# Nanobody variants against the CqsS sensor kinase

The target was the CAI-1 autoinducer sensor kinase/phosphatase CqsS from Planctomycetota, possibly a single domain of it.

Target sequence: MTTILLVDDHDDIRDMIARQLQQRGFAVATASNGLEAVLQTAQVAPACILMDINMPELDGIEATMQIRAADTEQRIPVIALTAYALPDDKDRALAAGCDAFLPKPVDFDQLFQQISELIGEESPQD

Starting nanobody, numbered sequentially along the chain: DVQLVESGGGLVQPGGSLRLSCAASESTIKDLIMAWYRQGPGEQRELVAVILPDSLAAYADSVKGRFTISRDNAKNMVYLLMSNLRPEDTAVYYCNRLFGSPWGQGTQVTVSS

Backbone model:
């Protein structure tokens, strides 16, 4: 069972995305802010982090920076999620160490494709 | 490499308190996320608390409200104040940067029932 860490400060959005992930066979750990995200990353060692950065403050950006500073190998993929697809938001997310950037509302087919590409869960080719 | 020395452990009765110290040397820790971990008998090492460079802290559910992590960057120190200790808190406690290695020797905390 592959575990995804889902970070979002809106209960309804977090619950909806978690249900979609679970329906696709993922285990889901959750965090409601950047500090919880750091703690959960260390406790769970998720295969991928979905990090909400949709805030004027840098909570999701700061959390990503702290995770990346602690793990210079960037072993855990991070997908940034945002309600605003402004160029500055994408640049800030990539500079903080995010591996991908997706807008909200989430297109789940696109999300699952991105998760598969980043964690490398493809069937072996014989 | 940061060298870390844990101290302050000991034998304590349930409900008691201890303050653990982590002295860092060879490198400053002021820009690192620091953490306390523990490993009970026959268990895997688990994260107990984290503290960011700006002193924001988070805790495992099992210790919330009872433990307080803090840091003194000028002295290159991290602390864990443990209150209302329970027998299940018995473990070797380790300090490290988040995702760090190698580990120090740790400090033993024993809460007698």
């Amino acid at each position: 069972m592959t575990t995804i860490l889902l970070v979002d400060d809106h209960d309804d959005i977090r619950d909806m995305i978690a249900r979609q992930l679970q329906q696709r066979g993922f285990a889901v750990a959750t965090a409601s802010n950047g500090l919880e995200a750091v703690l959960q990353t260390a406790q769970v060692a998720p295969a991928c982090i979905l990090m909400d950065i949709n805030m004027p403050e840098l909570d999701g950006i700061e959390a990503t920076m702290q995770i990346r500073a602690a793990d210079t190998e960037q072993r855990i993929p991070v997908i940034a999620l945002t309600a605003y697809a402004l160029p500055d938001d994408k640049d800030r997310a990539l500079a903080a160490g995010c591996d991908a950037f997706l807008p909200k509302p989430v297109d789940f087919d696109q999300l699952f494709q991105q998760i598969s590409e980043l964690i490398g869960e493809e069937s072996p080719q014989d | 490499d940061v060298q870390l020395v844990e101290s302050g452990g000991g034998l304590v009765q349930p409900g008691g308190s201890l303050r653990l110290s982590c002295a860092a040397s060879e490198s400053t820790i002021k820009d690192l996320i620091m953490a306390w971990y523990r490993q009970g008998p026959g268990e895997q090492r688990e994260l107990v608390a984290v503290i960011l460079p700006d002193s924001l802290a988070a805790y495992a559910d099992s210790v919330k409200g009872r433990f307080t992590i803090s840091r003194d960057n000028a002295k290159n120190m991290v602390y864990l104040l443990m209150s209302n200790l329970r027998p299940e808190d018995t473990a070797v406690y380790y300090c490290n940067r988040l995702f760090g290695s190698p580990w120090g020797q740790g400090t033993q905390v024993t809460v007698s029932s």

All structures and outcomes here were computed, and no affinity was measured.

## CDR side chains facing the target's L35, A42 and Q66

Versus the starting design, the L56->I variant was predicted to be the weaker binder. In CDR2, L56 had rested against the target's L35, and with isoleucine the complex could not be modelled reliably. The two side chains are equally greasy, so shape may have mattered: isoleucine branches closer to the backbone.

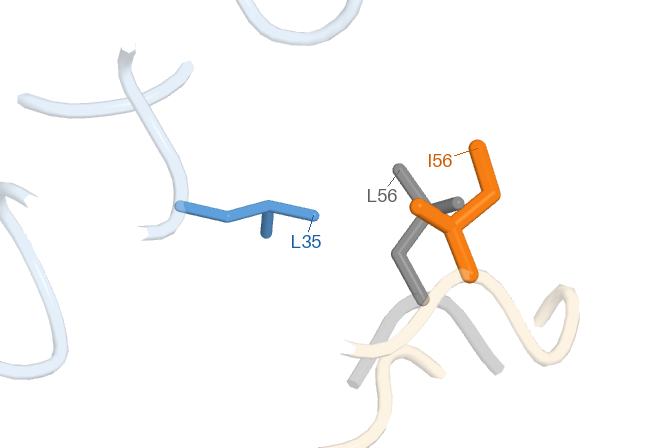
L56->I beside the target's L35, with the old side chain gray, the new one orange and target residues blue. Dashes in these pictures mark polar contacts in a single prediction; the text counts only contacts that most of the models share.

Once L98->T/F99->Y was made, the binder was predicted to grip far more loosely than the running best. Both original CDR3 residues had covered the target's A42 and A70, with F99 also reaching T41 and D71. No dependable pose emerged. Threonine offers less nonpolar surface to those alanines, but the two swaps were not separated.

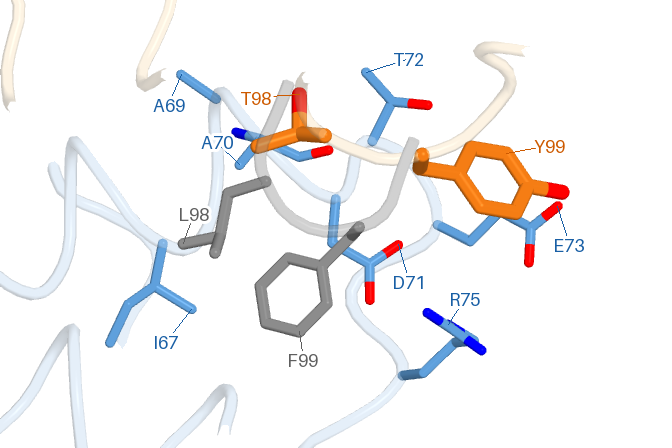
L98->T/F99->Y laid onto the earlier pose, near the target's A69, A70 and D71.

After I33->L, the predicted affinity was lower. This CDR1 isoleucine had leaned on the target's Q66, whereas the leucine variant's placement was uncertain. Exchanging isomers again carried a cost, suggesting a fit that depended on branching.

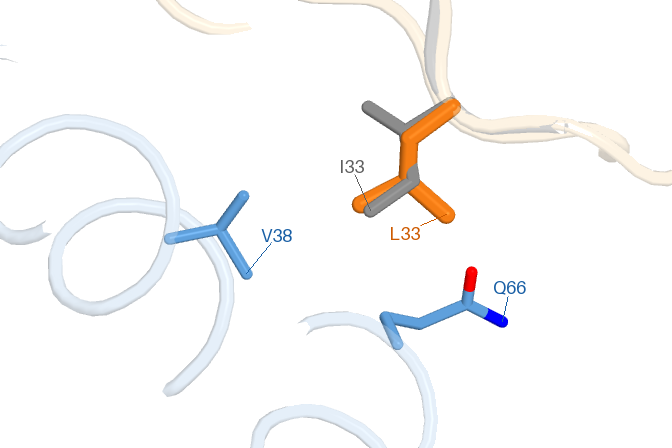
I33->L laid onto the earlier pose, with the target's V38 and Q66.

The L56->W/A58->V variant was predicted to bind more weakly than the running best. Both CDR2 positions had touched the target's L35, and A58 also met its L39. Enlarging both may have crowded these leucines, though there was no trustworthy pose to check.

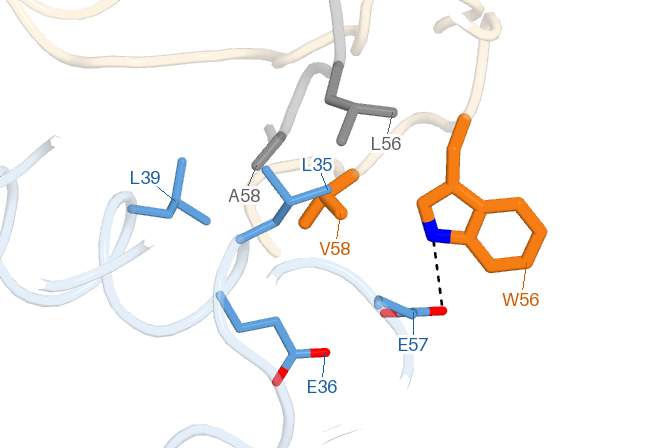
L56->W/A58->V near the target's L35, E36 and L39.

## CDR2 and CDR3 along the target's helices

With Y59->T/F99->Y, the binder was expected to hold on far more tightly, and this became the running best. CDR2 position 59 only grazed the target's L39, before and after. In CDR3, Y99 kept the phenylalanine's contacts with the target's A42, A70 and D71, but not T41. Elsewhere, the binder's framework K64 gained a salt bridge to the target's E36.

That charge pair may have contributed, and tyrosine's hydroxyl could suit the polar surroundings of D71. Neither swap could be credited alone, although tyrosine at 99 was evidently compatible with this site.

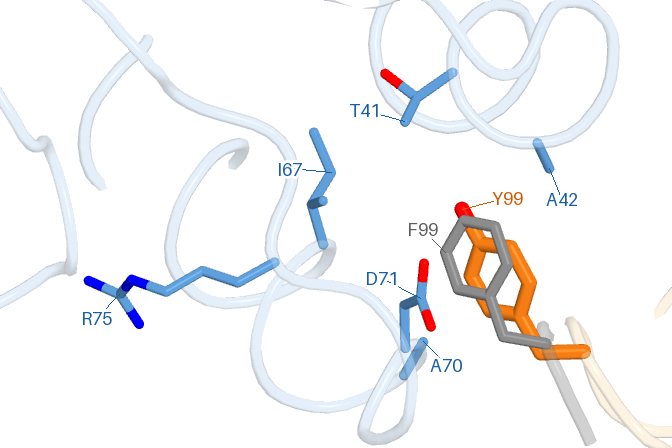
F99->Y among the target's T41, A42, A70 and D71.

Following T59->W/L98->F, the computed affinity fell sharply. The binder's T59 had brushed the target's L39, and its L98 had sat against A42. The variant found no convincing pose, perhaps because one or both rings were too bulky.

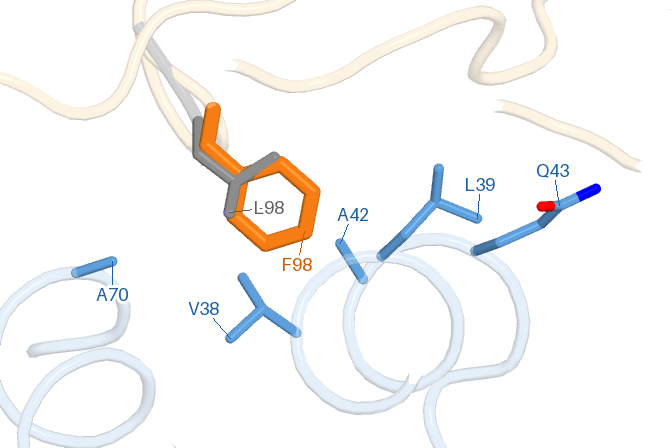
L98->F laid onto the earlier pose, near the target's V38, A42 and A70.

Compared with the running best, D54->S was modelled as the stronger binder, and it was carried forward alongside T59 and Y99. Neither aspartate nor serine at this CDR2 position touched the target consistently, so contacts did not explain the gain. Removing a negative charge near an acidic target might have helped, as might a change in loop conformation.

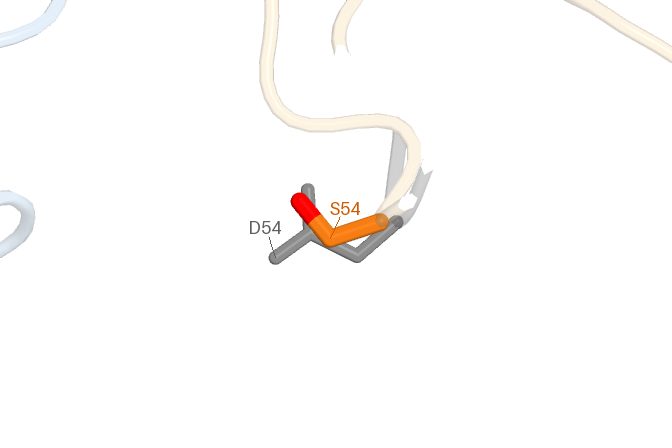
D54->S, with no target residue close enough to be drawn.

## CDR2 over the target's leucines

Once V50->R/L56->G was made, the predicted grip was much looser than the running best's. The binder's V50 had packed against the target's L39, and its L56 against L35. The new complex was poorly defined. Arginine brought charge to a greasy patch while glycine removed a contacting side chain, and either could have been costly.

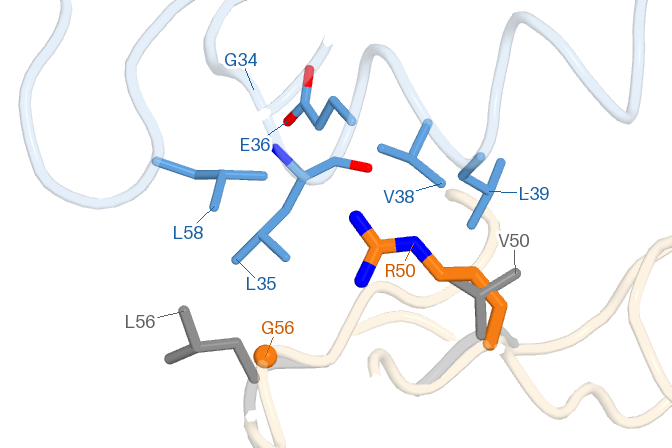
V50->R/L56->G laid onto the earlier pose, near the target's L35, V38 and L39.

After V50->Y/P53->H, the modelled affinity was far lower. The compact V50 had met the target's L39, while P53 only skimmed its Q66. No reliable arrangement was found. Tyrosine may not have fitted, or losing proline may have relaxed a useful bend in CDR2.

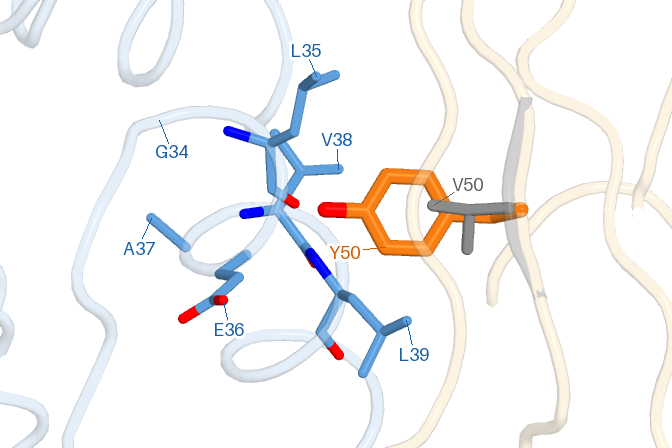
V50->Y laid onto the earlier pose, near the target's L35, V38 and L39.

## CDR3 near the target's A70, with neighbouring CDR2 positions

Against the running best, T59->I/Y99->K was expected to be a much weaker binder. T59 had made only glancing contact with the target's L39, but Y99 had spread over its A42, A70 and D71. Lysine might seem a natural partner for that aspartate, yet no credible pose supported such a pairing. Losing the flat ring was a plausible cause, with the isoleucine's share unknown.

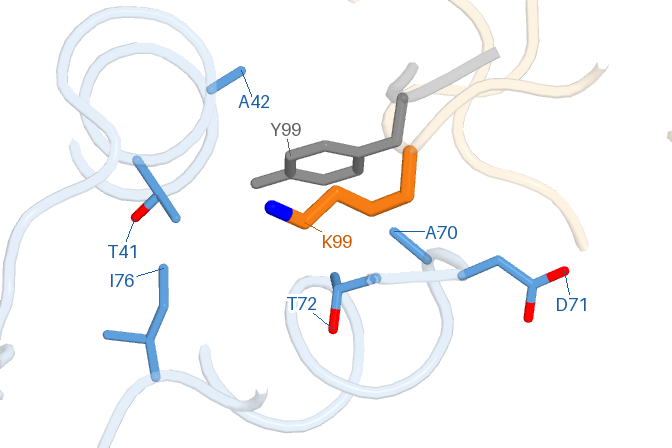
Y99->K near the target's A42, A70 and D71.

With R97->T, the binder was predicted to hold the target far less tightly. This CDR3 arginine had scarcely reached the target's A70, yet without it the binding mode became uncertain. So light a contact did not explain the loss. The arginine may have supported the loop or supplied helpful positive charge.

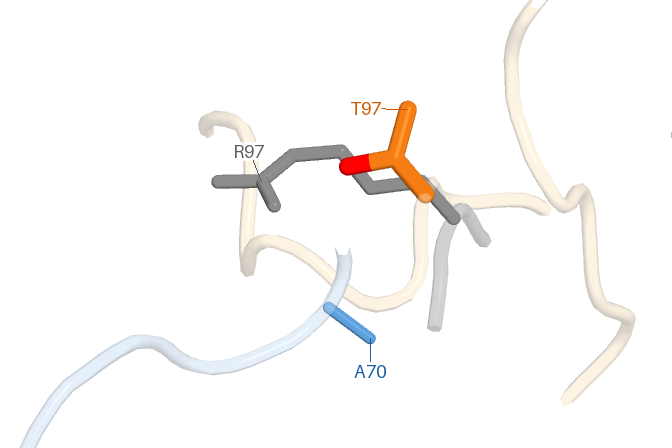
R97->T beside the target's A70.

Following L52->D/P53->L, the expected affinity dropped steeply. The binder's L52 had nestled against the target's L35, L58 and Q66, with P53 at the fringe of Q66. The variant could not be placed with confidence. Burying a carboxylate among leucines is generally expensive, although the lost proline could also have mattered.

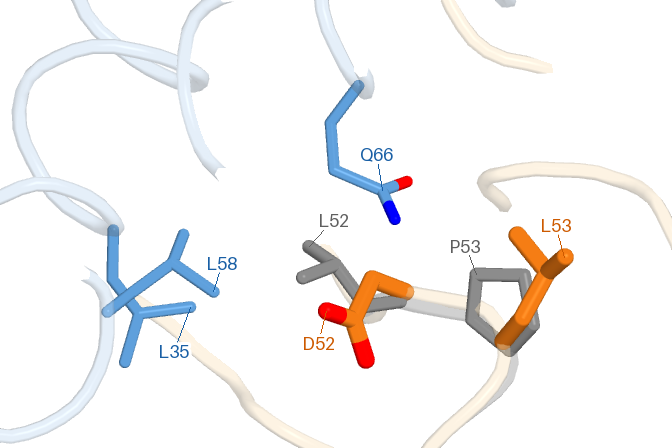
L52->D/P53->L laid onto the earlier pose, with the target's L35, L58 and Q66.

The T59->S/R97->G variant was computed to be far weaker than the running best. The original residues had only brushed the target, at L39 and A70 respectively, and the new pose was unresolved. Since replacing R97 alone had already been costly, its loss may have sufficed here, leaving serine's effect unknown.

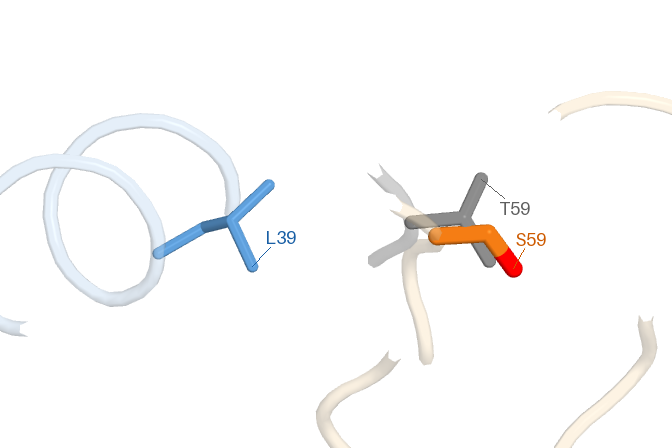
T59->S beside the target's L39.

Once Y99->L was made, the computed grip was much looser. Tyrosine's packing on the target's A42, A70 and D71 gave way to an ill-defined complex. This single swap suggested that hydrophobicity was not enough at 99, and that a broad, flat ring suited the surface better.

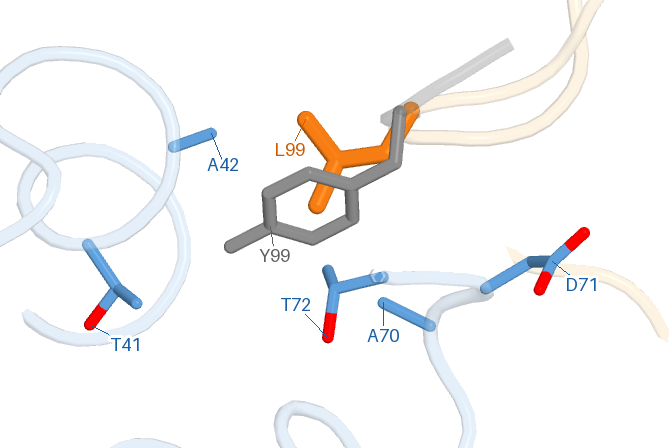
Y99->L near the target's T41, A42, A70 and D71.

After T59->Y/Y99->L, the predicted affinity was again far below the running best's. This restored the starting residue near the target's L39 while removing the ring from its A42, A70 and D71. No firm pose resulted, so tyrosine at 59 apparently could not compensate for leucine at 99.

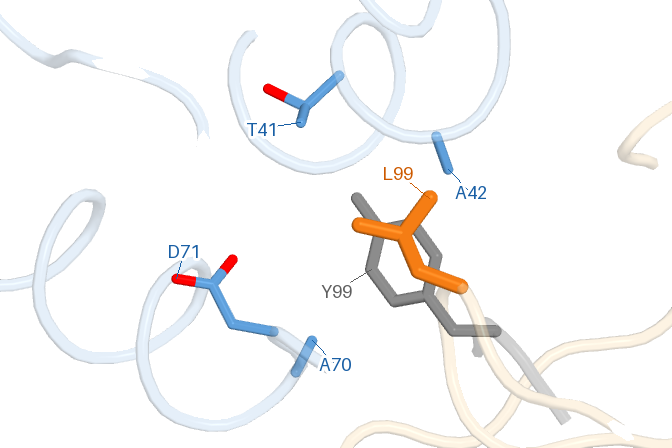
Y99->L, from the variant also carrying T59->Y, near the target's A42, A70 and D71.

## The surface from the target's L35 to Q66 and A70

Versus the running best, V50->M/L98->F was predicted to be much the weaker binder. In a shifted pose, M50 reached the target's L35 and V38 as well as valine's old partner L39, while F98 lay on V38 instead of A42 and A70.

The binder's S54 gained a hydrogen bond to the target's E57, and its A58 and A60 met E36 and Q43. However, its L47, L52 and L56 lost their packing on the target's Q43, Q66 and L35, respectively. The larger side chains seemed to have displaced the nanobody, and the new contacts did not make up for it.

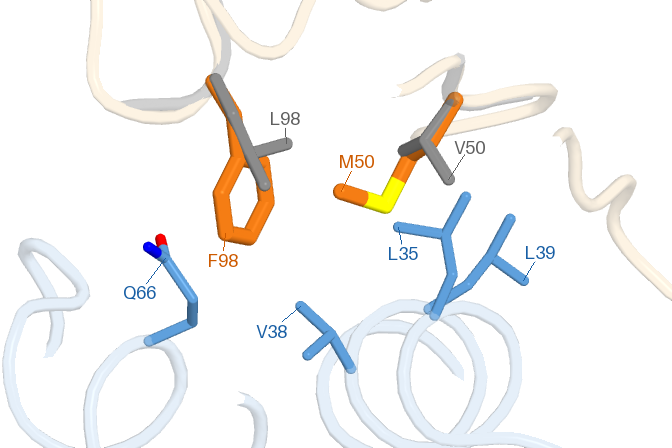
V50->M/L98->F with the old binder laid onto the new pose, near the target's L35, V38, L39 and Q66.

With I33->P/T59->Y, the binder was expected to grip far more loosely. P33 touched the target's A70 in place of isoleucine's partner Q66, and position 59 still only grazed L39. The binder's Y99 gained a hydrogen bond to the backbone of the target's A42, but the salt bridge from its K64 to the target's E36 disappeared.

That bridge had arrived with threonine at 59 and now left with it, hinting at an indirect role for the position. Both variants carried a second swap, though, and proline could itself have distorted CDR1.

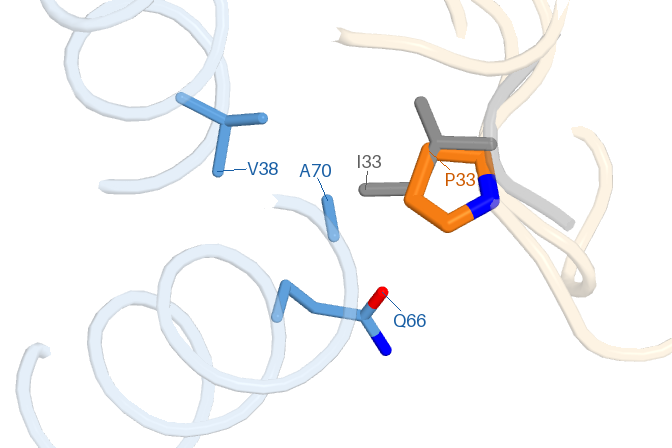
I33->P near the target's V38, Q66 and A70.

After Y99->H, the modelled affinity was lower. Histidine kept contact with the target's A70, left A42 and D71, met A69 and hydrogen-bonded to the backbone of Q66. The whole pose shifted: the binder's V50 and A58 picked up the target's L35 and E36, and its D61 hydrogen-bonded to Q40. Meanwhile its L47, L52 and L56 again came off the target's Q43, Q66 and L35. Histidine cost less than leucine had, consistent with a preference for a ring, but it may have been too small or polar to preserve the pose.

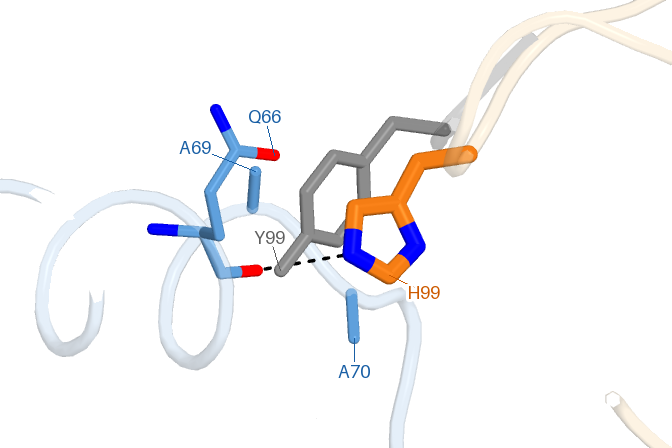
Y99->H with the old binder laid onto the new pose, beside the target's Q66, A69 and A70.

Relative to the running best, L52->I/Y99->L was modelled as a far weaker binder. L52 had bridged the target's L35, L58 and Q66, and Y99 had covered its A42, A70 and D71. The variant's docking was uncertain. Y99->L alone had already produced a large loss, so little could be concluded about isoleucine at 52.

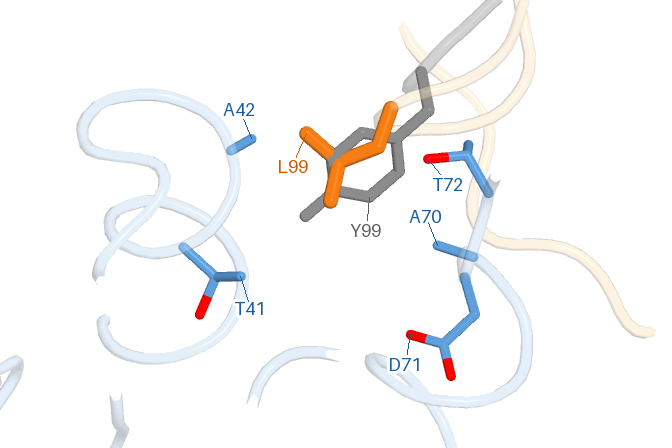
Y99->L, from the variant also carrying L52->I, near the target's A42, A70 and D71.

## What the predictions favored on this target

The best design overall carried D54->S/Y59->T/F99->Y. It had a confidently modelled interface and was predicted to bind far more strongly than the start.

Final sequence: DVQLVESGGGLVQPGGSLRLSCAASESTIKDLIMAWYRQGPGEQRELVAVILPSSLAATADSVKGRFTISRDNAKNMVYLLMSNLRPEDTAVYYCNRLYGSPWGQGTQVTVSS

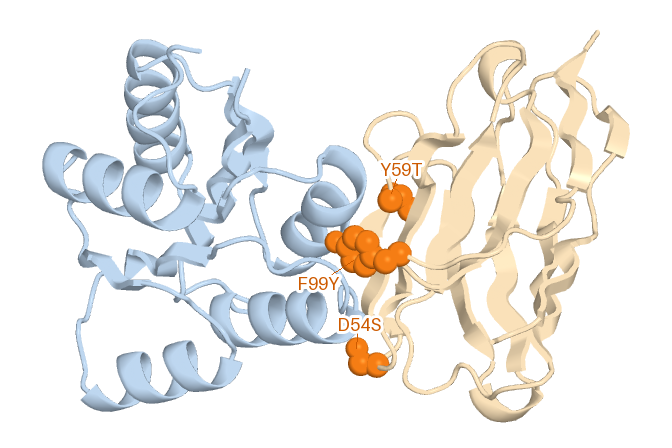
The whole final complex, with the target pale blue, the binder pale orange and side chains that differ from the start as orange spheres.

The predictions favored modest nonpolar side chains over the target's helical L35 and L39, supplied by the binder's V50, L52, L56 and A58. The binder's L52 also reached the target's L58 and joined I33 against Q66. From the framework, L47 packed on the target's L39, A42 and Q43, with a backbone hydrogen bond to Q43, while K64 paired with the target's E36.

Over the target's A42 and A70, the preferred CDR3 had leucine at 98 and a large aromatic ring at 99, tyrosine in the best design. Binder positions with little direct contact counted too: serine was favored over aspartate at 54, arginine over threonine at 97, and threonine at 59 came with the largest gain.

The models argued against leucine or histidine at 99, and even against the isomer swaps I33->L and L56->I. Variants that added bulk at 50, 58 or 98, put charge on the leucine patch or replaced P53 also fared poorly, although those swaps always came in pairs. New hydrogen bonds did not rescue variants that disturbed the existing packing.